# Nanobody variants against Ornithodoros moubata cystatin-1

The target is cystatin-1 from Ornithodoros moubata: QRGFVGGWSQVDPKIRPDLLELAHFAVASQTAGLEYYHTVLELTKASQQVVAGVNYKLTLKVAPSKCKVSETVYSKELCQPQLNAAPKDCEAQLYVVPWRNTKEVTSFECN

The starting nanobody, numbered sequentially rather than by an antibody scheme: QVQLVESGGGMVQPGGSLRLSCAASGFTFRSSLMSWVRRAPGKGPEWVSVILPGSDQASYADSVEGRFTISRDNAKNTLYLQMNSLKPEDTALYYCARWVIGFEKDKTYWGQGTQVTVSS

Backbone model:
Amino acid sequence: QRGFVGGWSQVDPKIRPDLLELAHFAVASQTAGLEYYHTVLELTKASQQVVAGVNYKLTLKVAPSKCKVSETVYSKELCQPQLNAAPKDCEAQLYVVPWRNTKEVTSFECN
Amino acid sequence: QVQLVESGGGMVQPGGSLRLSCAASGFTFRSSLMSWVRRAPGKGPEWVSVILPGSDQASYADSVEGRFTISRDNAKNTLYLQMNSLKPEDTALYYCARWVIGFEKDKTYWGQGTQVTVSS
């Protein structure tokens, strides 16, 4: 594609279980300064945008998980949230090109 | 079981047109990211086009932009590729593909392909 950029369109996370997987990929990749991986409590909003690939914008509730970054490879099944952990609201942006196996977190911001 | 069955290929002269179809079953078609991929003789797979679910947004490889149009009919669970101004370099086996984002590994489901041959 010659740099075409579509507009952002919102999608319903409930009918896109694949986007929850992308949310877990995003939190797994964001380890700087963390003792414990964060994990996804909820994918609350999602938007998509066609480019030479697909950009995603995901609104997440996250919390610290039981898995230490230094000791564990992230697993959504094993890295459950810590008891009584306060949730944080975050926004992740990702660039995905399935036919090139590209999947990159391009922005991750939390309140 | 996911099934993707391509049709509409054939032989055509340069400058001609063809419309490919892909009948889909075994998944929620209207919420799926769908694409066309082609493989020319002696070459690896080349992405052609993608269409996003829930919108008409689509993108194309530079080599086909302006000549090919991807579309979908969610009521018929069918993906289309309209190919105009065909060139000999468009000769390839054309596959319908469903791409599903995973955490560790993405999944790609393919049909058997339909042959397009462009020659004078």
């Amino acid at each position: 594609q010659r740099g075409f950029v579509g507009g952002w369109s919102q999608v319903d996370p409930k009918i896109r279980p694949d986007l929850l997987e992308l949310a877990h990929f995003a939190v797994a990749s964001q380890t700087a300064g963390l003792e414990y991986y964060h994990t996804v409590l909820e994918l609350t909003k999602a938007s998509q945008q066609v480019v030479a690939g697909v950009n995603y914008k995901l609104t997440l509730k996250v919390a610290p998980s039981k898995c230490k970054v230094s000791e564990t490879v992230y697993s959504k099944e094993l890295c459950q949230p810590q008891l009584n952990a306060a949730p944080k609201d975050c926004e992740a942006q990702l660039y995905v090109v399935p036919w090139r196996n590209t999947k990159e977190v391009t922005s991750f911001e939390c309140n | 079981q996911v099934q993707l069955v391509e049709s509409g290929g054939g032989m055509v002269q340069p400058g001609g047109s063809l419309r490919l179809s892909c009948a889909a079953s075994g998944f929620t078609f209207r919420s799926s990211l769908m694409s066309w991929v082609r493989r020319a003789p002696g070459k690896g797979p080349e992405w052609v086009s993608v269409i996003l679910p829930g919108s008409d947004q689509a993108s194309y490889a530079d080599s086909v932009e302006g000549r090919f149009t991807i579309s979908r009919d969610n009521a018929k669970n069918t993906l289309y590729l309209q190919m105009n101004s065909l060139k000999p370099e468009d000769t390839a086996l054309y596959y319908c593909a469903r791409w599903v984002i995973g955490f560790e590994k993405d999944k790609t489901y393919w049909g058997q392909g339909t042959q397009v041959t462009v020659s004078s």

Nothing here is measured: the structures and the effects on binding all come from computational prediction.

## CDR3 and CDR2 against the target's loops, strands and helix

Would the W99Y variant, altered in CDR3, bind the target less well than the starting nanobody, our first reference?

Result: No, it is predicted to bind better, and it becomes the reference. Binder W99 rests against target P98, while Y99 reaches both P98 and the target's own W99. Binder L33 also gains contact with target P98, and binder P53 with target R16. The smaller aromatic ring may let the nanobody settle more closely around this nonpolar loop.

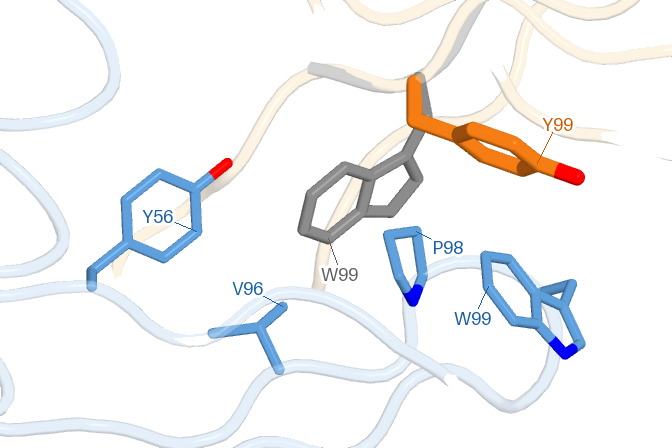
W99Y, with the old side chain in gray, the new one in orange, and target Y56, V96, P98 and W99 in blue. Only one of the repeated predictions is pictured each time, with dashes for its possible hydrogen bonds; the discussion ignores those that don't recur across predictions.

May I ask whether Q57I, in CDR2, is bad news for binding?

Result: Yes, the prediction is very bad news, and the reference stands. Binder Q57 lies against target G6 and V50 and hydrogen-bonds to the backbone of G7 and V50. Isoleucine touches target G3 and V50, but its side chain cannot make such bonds. Binder P53 and S59 also lose their hydrogen bonds to target Q48 and V51. A new bond from binder D56 to target Q1 apparently does not compensate.

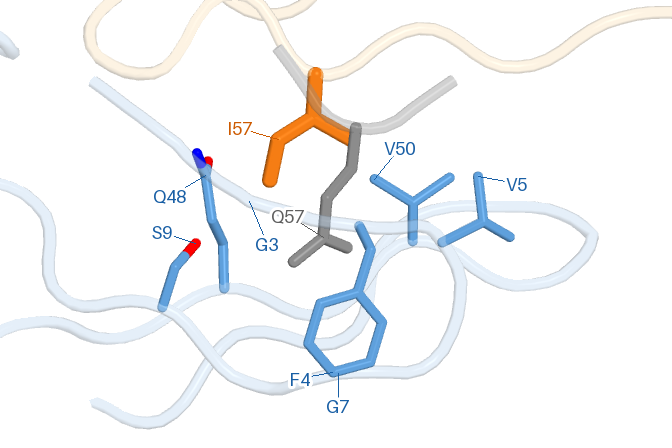
Q57I beside target G3, G7, Q48 and V50.

Suppose someone swaps in I101K in CDR3. Would that be an upgrade for binding?

Result: No, it is a steep predicted downgrade and is dropped. Binder I101 nestles against target D18, L22 and Y56, with a backbone hydrogen bond to D18. The lysine variant cannot be placed reliably on the target, so its contacts are unknown. A plausible cause is the cost of burying a charge beside leucine and tyrosine, even with an aspartate nearby.

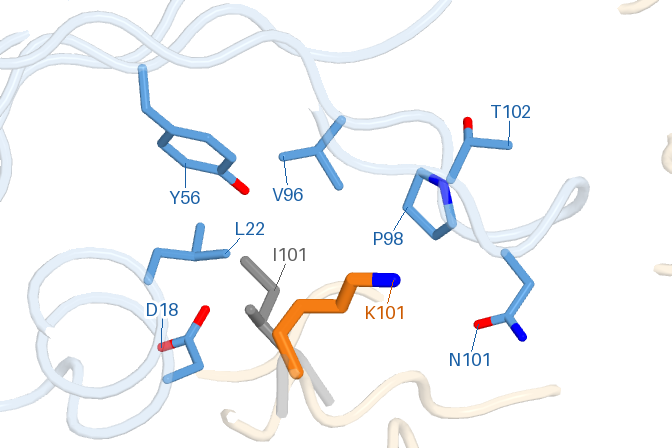
I101K near target D18, L22, Y56 and V96.

## Around target K103, F25 and F4

Would the K105E variant, a charge reversal in CDR3, bind less well than the reference?

Result: No, it is expected to bind about as well, and the reference stays. Either side chain only grazes target N101 and K103. A few contacts shift elsewhere, including the loss of binder P53 against target R16. Glutamate might seem a good partner for target K103, but this position is probably too loosely engaged for its charge to matter.

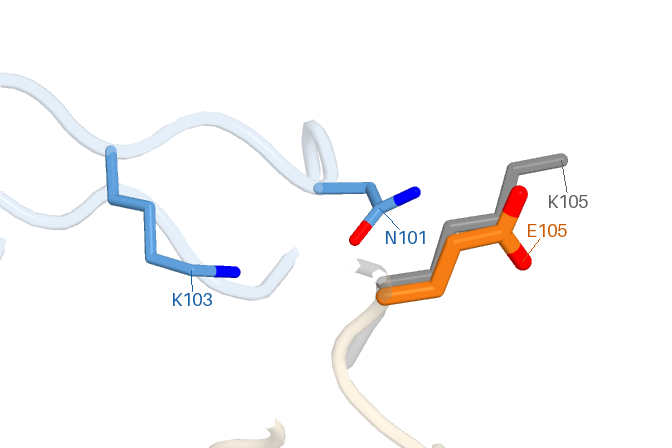
K105E next to target N101 and K103.

Is pairing P53S in CDR2 with F103E in CDR3 bad news for binding?

Result: No, the predicted news is neither good nor bad, and neither replacement is kept. Binder S53 retains the backbone hydrogen bond to target Q48 and hydrogen-bonds to R16, where proline simply leans on it. Binder F103 contacts target H24, F25, A28 and Y74. Glutamate keeps only H24 and Y74 and sits near the like charges of target E21 and E77. A gain at 53 could be offsetting a loss at 103, but the pair cannot separate their effects.

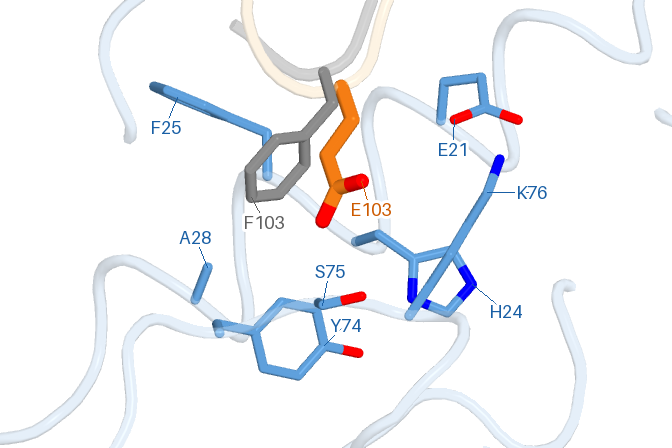
F103E among target E21, H24, F25, A28 and Y74.

Suppose CDR2 takes A58T. Is that an upgrade?

Result: No, it is a downgrade in modelled binding, so alanine stays. Both residues merely brush target F4 and V50. Elsewhere, binder L33 leaves target P98, while binder W47 and D62 pick up target R2. The contacts at position 58 do not explain the decline.

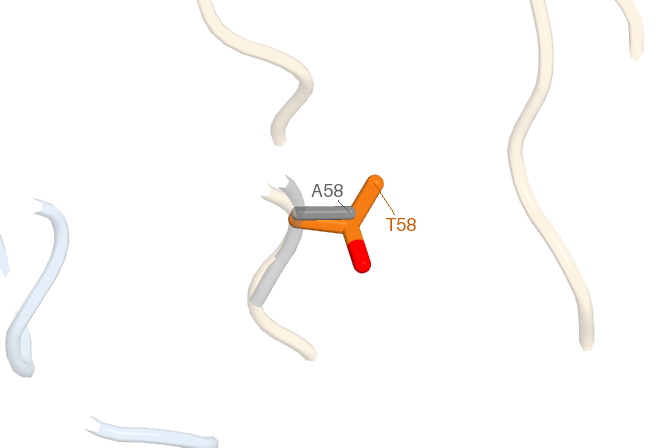
A58T, with no target residue close enough to be drawn.

## The target's S9 to E21 stretch and the P98 loop

Would a variant with S55H in CDR2 and Y99I in CDR3 bind less well than the reference?

Result: Yes, far less well by prediction, and both replacements are discarded. Binder S55 hardly meets the target, whereas histidine rests on target S9 and hydrogen-bonds to the backbone of Q10. Binder I99 keeps tyrosine's contact with target W99 but loses P98. Among other shifts, binder L33 also leaves P98, and binder I101 leaves target Y56. Removing the aromatic ring may loosen this cluster, though neither replacement is tested alone.

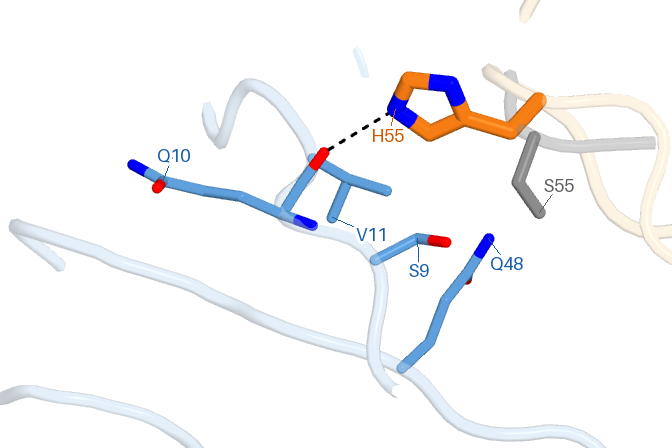
S55H beside target S9, Q10, V11 and Q48.

May I ask whether V100N, in CDR3, spells bad news?

Result: Yes, predicted binding falls sharply, and valine remains. Binder V100 only skims target D18, and asparagine finds no stable partner on the target. Its neighbour I101, however, loses target D18 and Y56. Valine may help shape CDR3 so that I101 is presented properly, a role that polar asparagine could fill poorly.

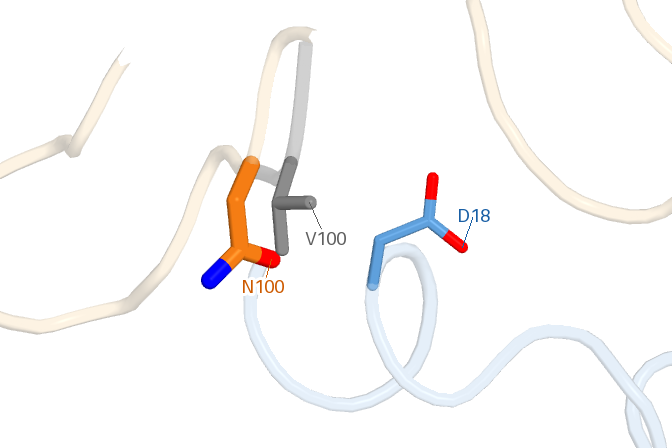
V100N near target D18.

Suppose someone puts P53W into CDR2. Would binding get an upgrade?

Result: No, the computed outcome is a downgrade, and proline is retained. Binder P53 leans on target R16 and makes a backbone hydrogen bond to Q48. Tryptophan trades both for contact with target V11, and binder S59 loses its bond to the backbone of target V51. Since serine preserves the Q48 bond in the earlier paired variant, bulk is a likely problem here.

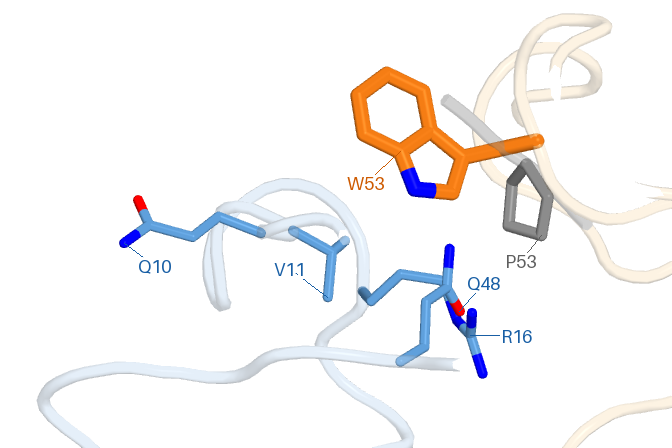
P53W among target Q10, V11, R16 and Q48.

Would the G102I variant, changed in CDR3, bind less well than the reference?

Result: No, about as well in the prediction, and it is not carried forward. Glycine's backbone hydrogen bond to target K103 disappears, and isoleucine makes only glancing contact with target E21 and K103. Binder L33, P53 and I101 lose some packing, but binder F103 gains a backbone bond to target E21, and binder L52 reaches target Q49. The gains and losses may roughly cancel.

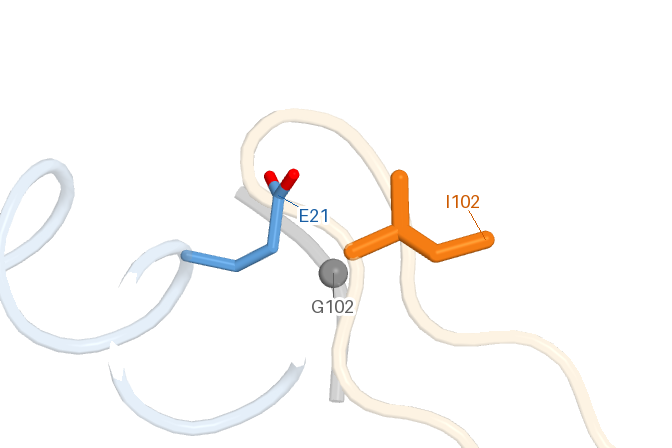
G102I next to target E21.

Is S31R, in CDR1, bad news for binding?

Result: No, it is neither good nor bad for predicted binding, so serine stays. Binder S31 sits at the fringe of target I15 and R16. Arginine lies against I15, and binder D62 gains contact with target R2. The longer side chain adds no salt bridge or hydrogen bond, and its extra surface contact seems to be worth little.

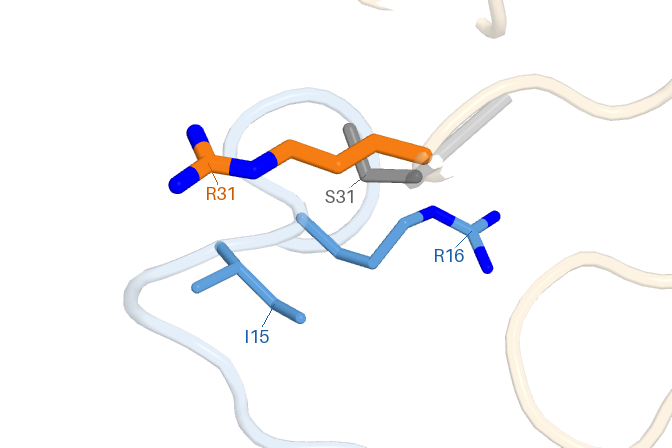
S31R beside target I15 and R16.

## The strand face from target Q48 to Y56

Suppose L33W in CDR1 comes together with G102S in CDR3. Would that be an upgrade?

Result: Yes, it is a predicted upgrade, and both replacements join W99Y in the reference. Binder L33 touches only target P98. Tryptophan spreads across target V54, Y56, V96, P98 and W99 and hydrogen-bonds to D18, chemistry that suits a broad ring with an NH donor. Binder S102 keeps glycine's backbone bond to target K103.

The nanobody also shifts on the target. Binder S31 meets target P17, and binder Q57 and F103 hydrogen-bond to target Q48 and E21, respectively. Binder L52 leaves target Q48 and V50, and binder P53 loses its bond to Q48. Tryptophan shows the larger change in contacts, but the credit belongs to the pair.

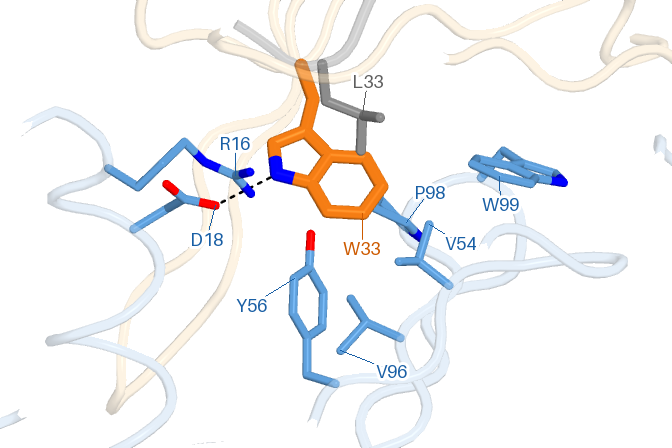
L33W among target D18, V54, Y56, V96, P98 and W99.

Would the L52Y variant, altered in CDR2, bind less well than this reference?

Result: Yes, it is modelled to bind far less well, and leucine is kept. Binder L52 contacts target V54. Tyrosine adds target V50, G53 and W99, plus a hydrogen bond to the G53 backbone. Yet binder W33 loses its bond to target D18 and its contact with Y56, and binder S31 leaves target P17. The larger ring seems to win its own contacts by displacing CDR1.

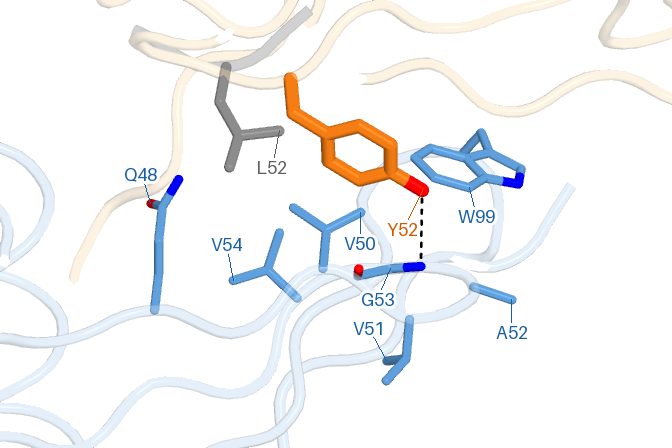
L52Y near target V50, G53, V54 and W99.

May I ask whether Q57T, in CDR2, is bad news for binding?

Result: No, the prediction is good news, and this variant becomes the reference. In the shifted arrangement, binder Q57 hydrogen-bonds to target Q48 and lies against V50, while threonine scarcely reaches either. The contacts do not account for the gain. Glutamine has already given up its bonds to the target backbone, which may make it easier to replace here than in the earlier Q57I variant.

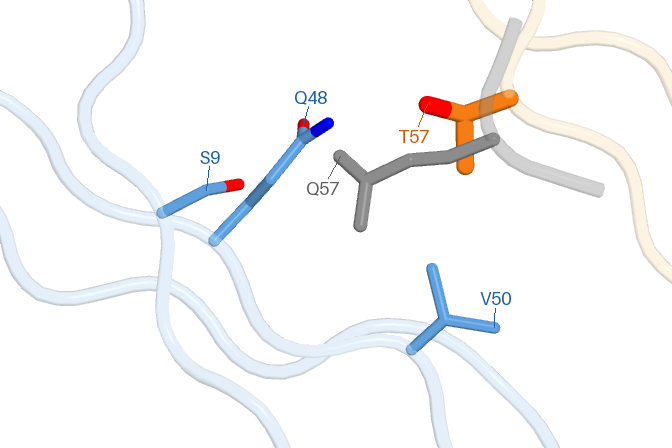
Q57T beside target S9, Q48 and V50.

Suppose someone then swaps in T57E. Is that an upgrade?

Result: No, predicted binding is more of a wash, and threonine stays. In place of threonine's faint contacts, glutamate rests on target G3 and V50 and hydrogen-bonds to S9 and Q48. Binder S55 also bonds to target Q48, and binder E65 forms a salt bridge with target R2. The cost of ordering a flexible, charged side chain and stripping away its water may offset these additions.

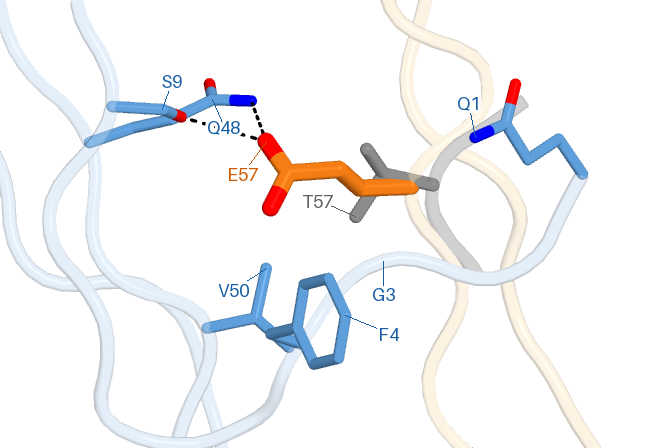
T57E among target G3, S9, Q48 and V50.

## The whole interface

The best design carries L33W, Q57T, W99Y and G102S, has a confidently modelled interface, and is predicted to bind far better than the start.

Its sequence is: QVQLVESGGGMVQPGGSLRLSCAASGFTFRSSWMSWVRRAPGKGPEWVSVILPGSDTASYADSVEGRFTISRDNAKNTLYLQMNSLKPEDTALYYCARYVISFEKDKTYWGQGTQVTVSS

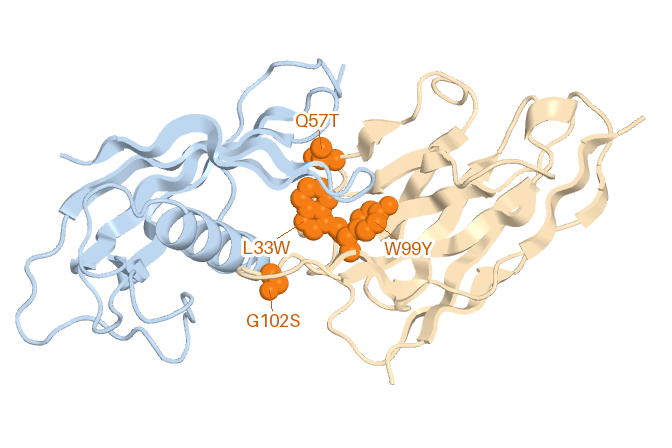
The final complex, with the target in pale blue, the binder in pale orange, and side chains that differ from the start as orange spheres.

The predictions favor aromatic coverage of the target's nonpolar patch around V54, Y56, V96, P98 and W99. Binder W33, introduced together with S102, spans this patch and bonds to target D18. Binder Y99 covers target P98 and W99, and binder W47 and V50 also rest on that tryptophan.

In CDR3, they favor nonpolar I101 against target L22, with valine beside it at 100. Binder F103 lies along the target helix and the loop around Y74, although the need for its ring is never tested alone. Target K103 is held by the backbone of binder S102 and a salt bridge from binder D106. In CDR2, they favor leucine at 52, a compact residue at 53 and alanine at 58. With W33 and S102 present, threonine and glutamate serve about equally at 57.

The predictions discourage lysine at binder position 101, asparagine at 100, large rings at 52 or 53, the S55H and Y99I pair, and isoleucine at 57 where glutamine bonds to the target backbone. Extra contacts alone do not ensure better predicted binding, especially when they pull the binder's other side chains away from target D18, Y56 and P98.